Engineer: The target is a putative pre-16S rRNA nuclease from the Parcubacteria group, possibly just one domain of it.

Its sequence is: MKILAIDYGEKRIGLAVGDSGSKIAFSRGIIQNSAHVYEELKKFCVKESIEKIIVGLPLSLSGEDSEQTKGTRVFAERLHQEIGAPVEFIDERLTSVQAQKLHPEKEHIDDLAAALLLEQYFRS

The starting nanobody, numbered sequentially along its chain, is: QVQLQESGGGLVQAGGSLRLSCAVSGITVSSSINYWYRQAPGKQRELVAIITGNIPPEYADSAKGRFTISRDNTKNTVYLQMDNLKPEDTAVYYCNALRGASQYWGQGTQVTVSS

What does the site look like?

Analyst: It spans strand residues, including the target's Val87 to Asp91, helical residues such as Arg73, Arg93 and Leu94, a loop around Ser62, and the chain's end at Ser124. Every structure and binding effect here is computed, not measured. The starting nanobody, our first incumbent, has no reliably modelled position on the target.

Engineer: What is the expected effect of G53S with I55S?

Analyst: They are expected to diminish binding. Both put serine in CDR2, replacing a flexible glycine and a hydrophobic isoleucine. Neither design docks convincingly, so contacts cannot explain the result.

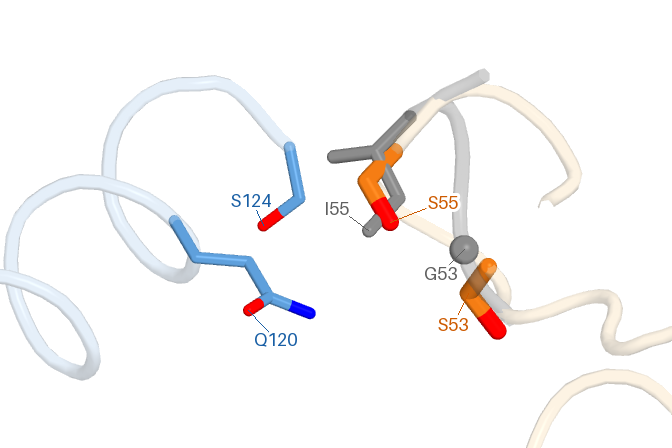
G53S and I55S are overlaid near target Gln120 and Ser124, with old side chains gray, new ones orange and target residues blue. Here and below, any dashes link polar atoms that lie close in one sampled model; the text goes by what most predictions agree on, which may be fewer bonds.

Engineer: What is the effect of Y35Q with G53T?

Analyst: Negative, in the prediction. CDR1 trades an aromatic ring for an amide, and CDR2 gains a branched side chain. The placement stays uncertain.

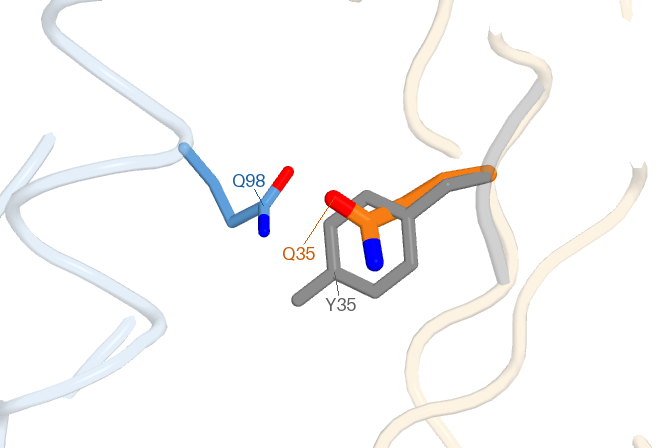
An overlay shows Y35Q with target Gln98.

Engineer: Is the candidate with T52Y and G100Y tighter or looser than the incumbent?

Analyst: Predicted looser. It adds large aromatic side chains to CDR2 and CDR3, but no dependable interface emerges to show what either does.

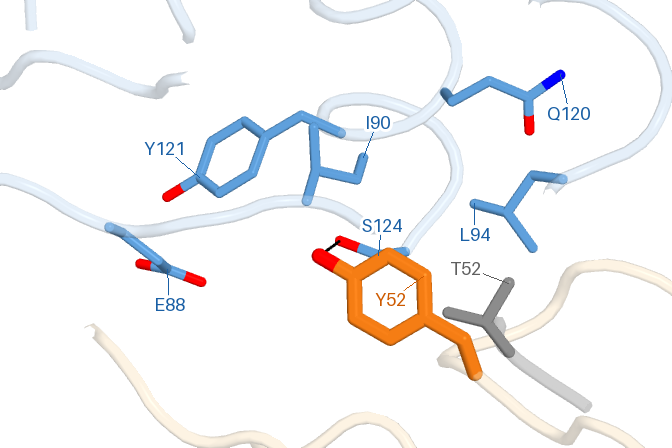
T52Y is shown with target residues including Ile90, Leu94 and Ser124.

Engineer: How would you label Y35L with G53T?

Analyst: Detrimental, as modelled. Leucine keeps CDR1 position 35 hydrophobic but lacks tyrosine's hydroxyl, and threonine again restricts CDR2. There are no trustworthy contacts to compare.

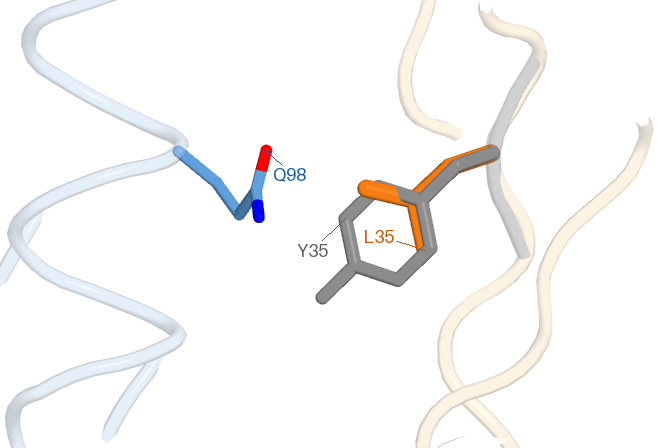
An overlay shows Y35L with target Gln98.

Engineer: Are Y35S and A101S likely to harm binding?

Analyst: Yes, they are predicted to be harmful. CDR1 loses a ring and CDR3 gains a hydroxyl. The docking remains unresolved, leaving the cause open.

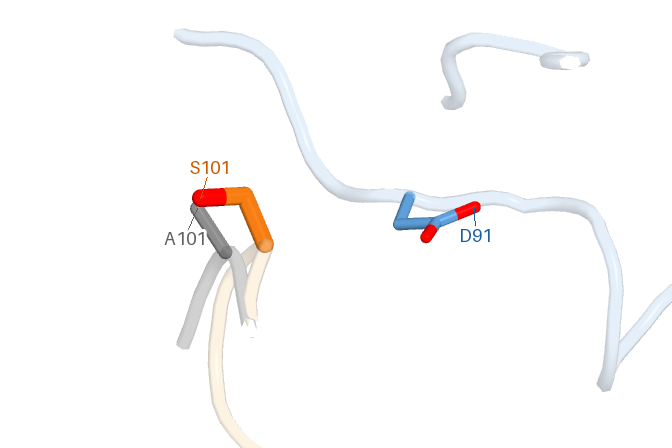
An overlay shows A101S with target Asp91.

Engineer: What should we expect from I55L with Q103Y?

Analyst: Diminished binding is expected. The CDR2 change only moves a hydrophobic branch, while CDR3 exchanges an amide for a ring. Neither can be tied to a credible contact.

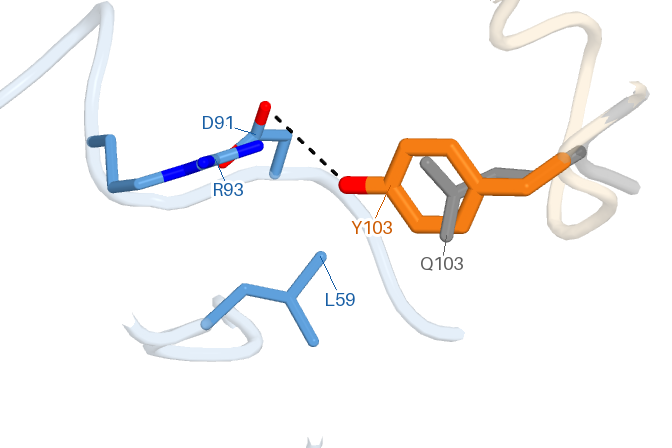
An overlay shows Q103Y with target Leu59, Asp91 and Arg93.

Engineer: What is the effect of I50Q with G100F?

Analyst: The computed effect is negative. CDR2 becomes more polar and CDR3 bulkier and more hydrophobic, with the nanobody still not settling on the target.

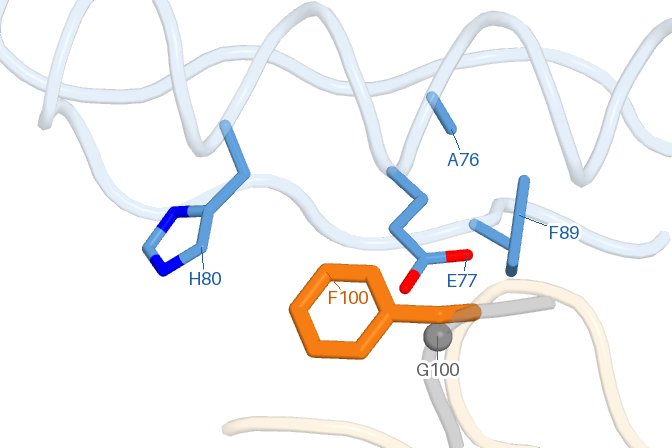
An overlay shows G100F with target Ala76, Glu77, His80 and Phe89.

Engineer: Do I55V and G100R make a tighter or a looser binder?

Analyst: Looser, by prediction. Valine shortens a CDR2 side chain, and arginine puts a long, positive one in CDR3. The model is too uncertain to say why this loses.

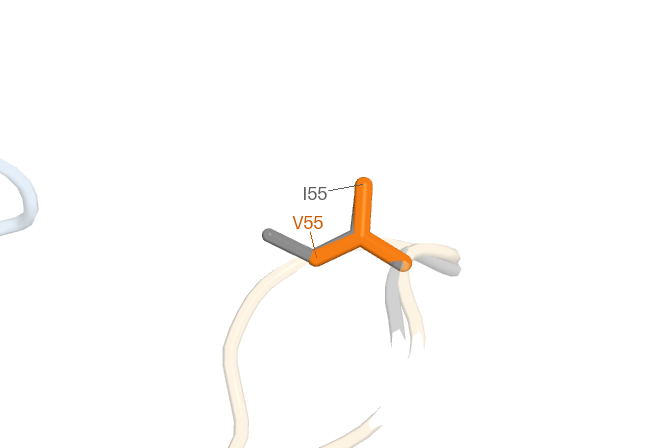
An overlay shows I55V, with no target residue close enough to draw.

Engineer: Which label fits Y35E with G100Y?

Analyst: Predicted detrimental. An acid replaces the CDR1 tyrosine and a ring replaces the CDR3 glycine, again without a reliable interface. The starting sequence remains the incumbent.

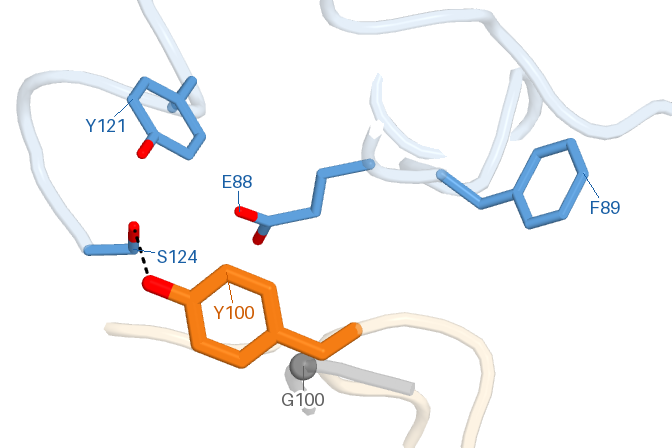
An overlay shows G100Y with target Glu88, Phe89, Tyr121 and Ser124.

Engineer: Are I33A and T52Y likely to be harmful?

Analyst: No, they are predicted to be beneficial, and this candidate becomes the incumbent. A defined interface now appears. In CDR2, Tyr52 rests against target Ile90, Leu94 and Ser124, and hydrogen-bonds to that serine. Tyrosine suits such a spot, offering a ring to the hydrophobic residues and a hydroxyl to a polar partner. In CDR1, Ala33 just grazes target Leu94.

T52Y lost when paired with G100Y, so its companion matters. The smaller Ala33 may make room for the ring, but neither change is tested alone.

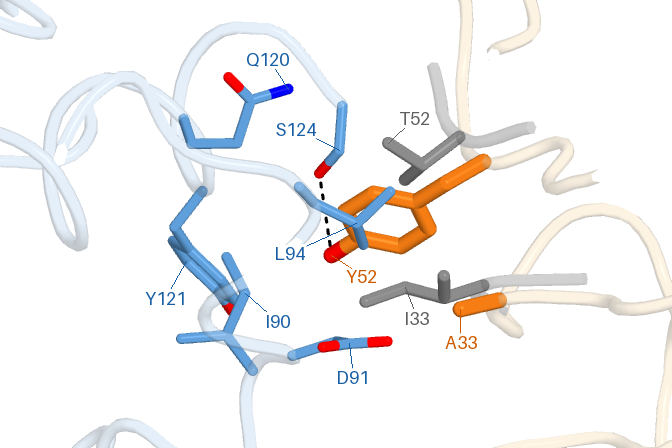
T52Y and I33A are shown with target residues including Ile90, Leu94 and Ser124.

Engineer: What is the expected effect of Y35M with E58D?

Analyst: They are expected to diminish binding greatly. In the incumbent, Tyr35 lies against target Asp91 and hydrogen-bonds to it, while Glu58 in CDR2 has no lasting contact. The candidate loses its defined placement. Methionine cannot donate that bond, which makes it the likelier cause, though the shorter acid may contribute.

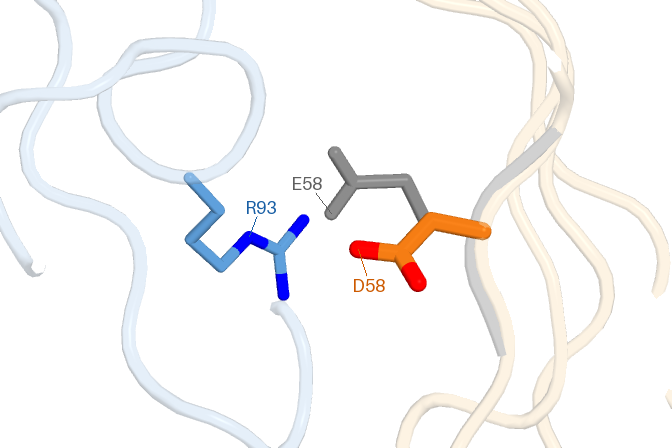
An overlay shows E58D with target Arg93.

Engineer: What about E58Q with S102G?

Analyst: Positive, as computed, and both carry forward. Where Glu58 had no stable partner, Gln58 brushes target Arg93 and Leu94. CDR3 position 102 has no persistent contact as either serine or glycine. A neutral amide may sit more easily beside the leucine, and glycine may relax the loop, but such faint contacts explain little.

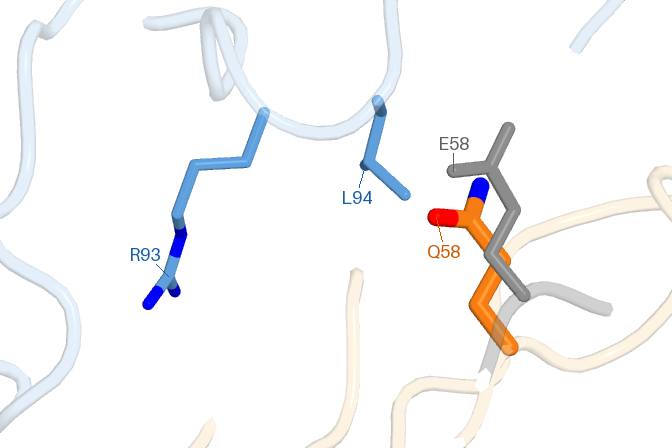
E58Q is shown with target Arg93 and Leu94.

Engineer: Is the I50G and Y52I candidate tighter or looser?

Analyst: Predicted much looser. The incumbent's Ile50 and Tyr52 both press against target Leu94, and Tyr52 also hydrogen-bonds to target Ser124. Glycine removes one side chain, isoleucine lacks the other's reach and hydroxyl, and the docking becomes unreliable. Uncovering that leucine is a plausible cause.

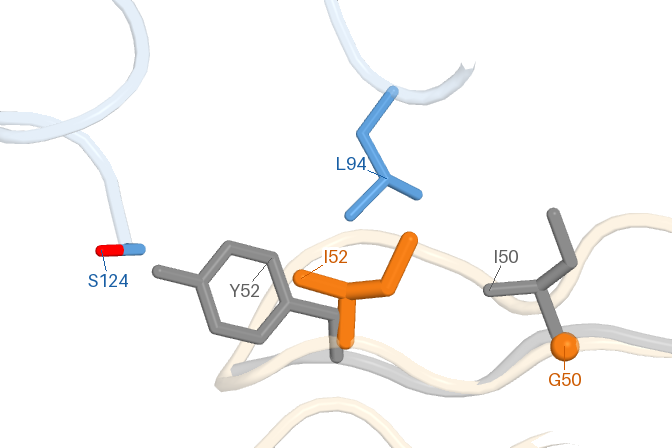
An overlay shows Y52I and I50G with target Leu94 and Ser124.

Engineer: What label do Y52L and Q58F get?

Analyst: Detrimental, in the prediction. Leu52 still touches target Ser124, but loses tyrosine's hydrogen bond and its contact with target Leu94. Phe58 leans on that leucine more firmly than glutamine did, and the binder's Gln103 gains a hydrogen bond to the backbone of target Gly63. Those gains apparently fail to replace what Tyr52 supplies.

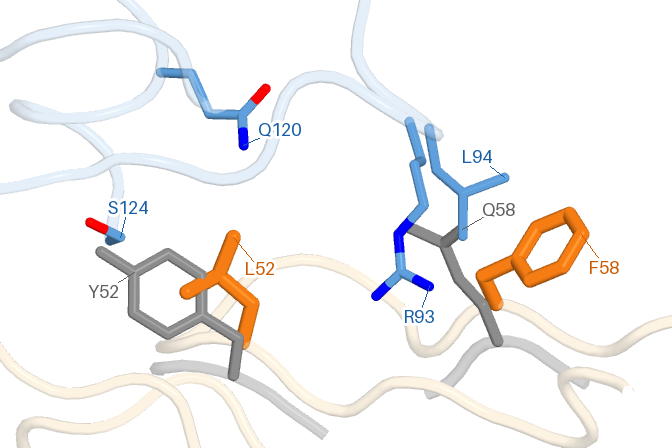
Y52L and Q58F are shown with target Arg93, Leu94, Gln120 and Ser124.

Engineer: Are R99N and Q103E likely to hurt?

Analyst: Yes, they are predicted to be very harmful. In the incumbent's CDR3, Arg99 skims target Glu88 and Gln103 hydrogen-bonds to target Arg73. The candidate has no dependable placement. Glutamate could in principle pair with that arginine, but together the changes make CDR3 more negative near an acidic stretch of the target, which may be the cost.

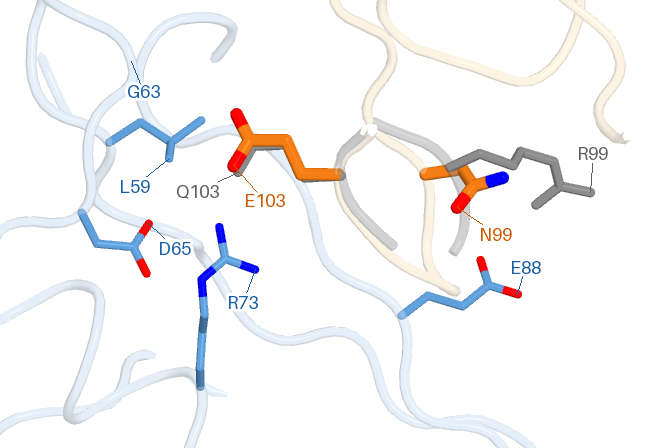
An overlay shows Q103E and R99N with target residues including Asp65, Arg73 and Glu88.

Engineer: What do you expect from N54D with A101L?

Analyst: They are expected to enhance binding, and both join the incumbent. In CDR3, Ala101 reached only target Phe89, whereas Leu101 also nestles against target Glu77, Val87 and Glu88. It seems to fill space between helix and strand that a methyl group leaves open.

In CDR2, Asn54 had no regular partner, while Asp54 lightly meets target Arg123 and Ser124, where a negative charge may help. The binder's framework Leu47 also gains contact with target Leu61. The extra packing looks like the main benefit, but the changes are not separated.

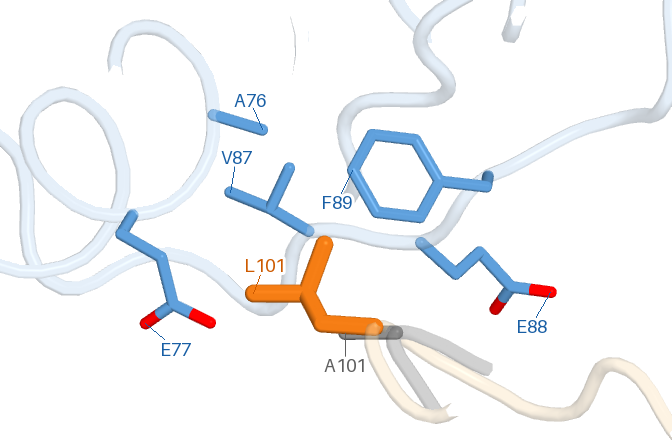
A101L is shown with target Ala76, Glu77, Val87, Glu88 and Phe89.

Engineer: What is the effect of Y35M with G53P?

Analyst: Strongly negative, as modelled, and the placement turns uncertain. Methionine again forfeits Tyr35's hydrogen bond to target Asp91. Proline constrains CDR2 where Gly53 only grazed target Ser124. Both candidates carrying Y35M fall far behind, which points toward the tyrosine, although each has another change.

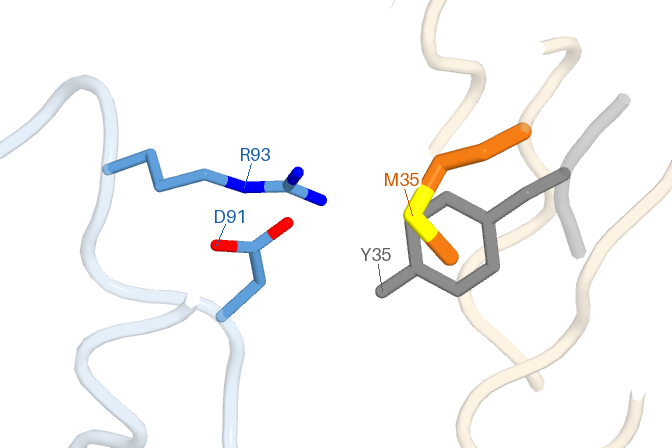
Y35M is shown with target Asp91 and Arg93.

Engineer: Do Y52F and G100F bind tighter or looser than the incumbent?

Analyst: Predicted looser. Phe52 keeps the contacts with target Leu94 and Ser124 but has no hydroxyl for the hydrogen bond. Phe100 preserves glycine's main-chain hydrogen bond to target Phe89 and settles against target Glu88, which the binder's Leu101 now stops touching. The missing hydroxyl, crowding in CDR3, or both could be responsible.

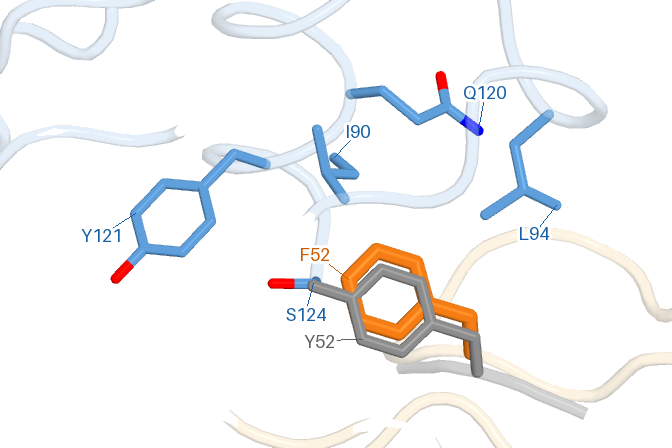
Y52F is shown with target residues including Ile90, Leu94 and Ser124.

Engineer: How would you label Y52E with L98I?

Analyst: Predicted highly detrimental. Glu52 gives up tyrosine's packing and hydrogen bond for glancing contacts with target Ile90 and Gln120, and a charge probably suits this partly hydrophobic patch poorly. In CDR3, Leu98 sat snugly against target Leu57, Phe89 and Asp91. Ile98, branching closer to the backbone, only brushes target Leu57, Leu59 and Phe89. The binder's Gln58 moves closer to target Leu94, but its Leu47 loses target Leu61.

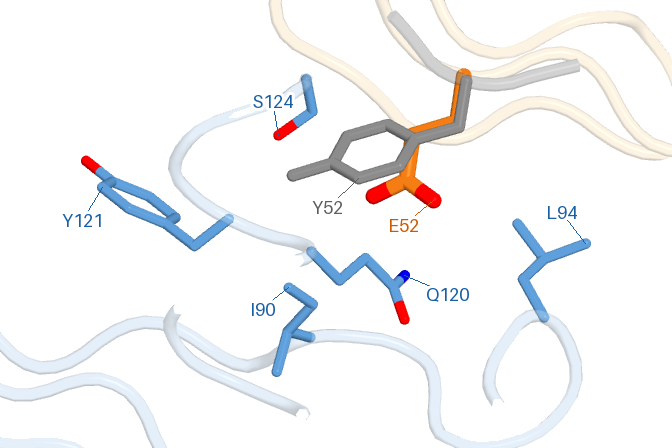
Y52E is shown with target residues including Ile90, Leu94, Gln120 and Ser124.

Engineer: Which design comes out best overall?

Analyst: The one carrying I33A, T52Y, N54D, E58Q, A101L and S102G. It is predicted to bind far better than the start, with moderate confidence in its interface.

Its sequence is: QVQLQESGGGLVQAGGSLRLSCAVSGITVSSSANYWYRQAPGKQRELVAIIYGDIPPQYADSAKGRFTISRDNTKNTVYLQMDNLKPEDTAVYYCNALRGLGQYWGQGTQVTVSS

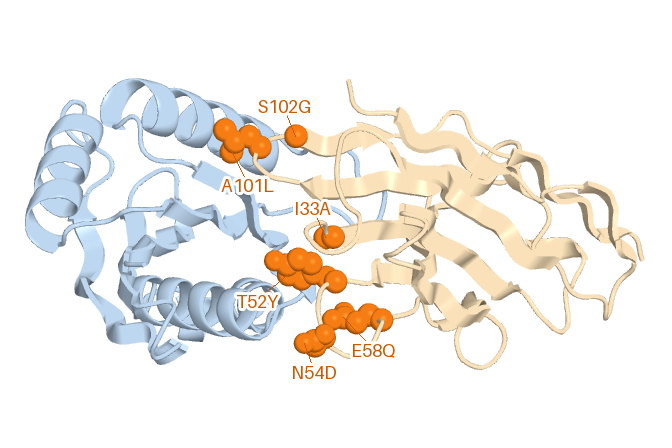
The final complex shows the target in pale blue, the binder in pale orange and the changed side chains as orange spheres.

Engineer: What does this target want from a binder?

Analyst: The predictions favor tyrosines that both pack and hydrogen-bond: Tyr35 at target Asp91, and Tyr52 at target Leu94 and Ser124. Nearby, the binder's hydrophobic Ile50 helps cover that leucine, and its Ile55 lies against target Gln120 and Arg123.

In CDR3, they favor leucines at 98 and 101 around target Phe89, with Gly100 between them bonding to its backbone. Gln103 offers an amide to target Arg73.

The framework holds the target's Leu61 to Gly63 loop through Tyr37, Gln44, Arg45, Leu47 and Trp105, and Tyr37 also hydrogen-bonds to target Arg93. None of these framework positions is varied.

Since every change comes in a pair, advice on single positions is inference. The predictions disfavor replacing either CDR tyrosine, adding bulk at 100, stripping Ile50, swapping Leu98 for isoleucine, putting proline at 53, or making positions 99 and 103 jointly more negative.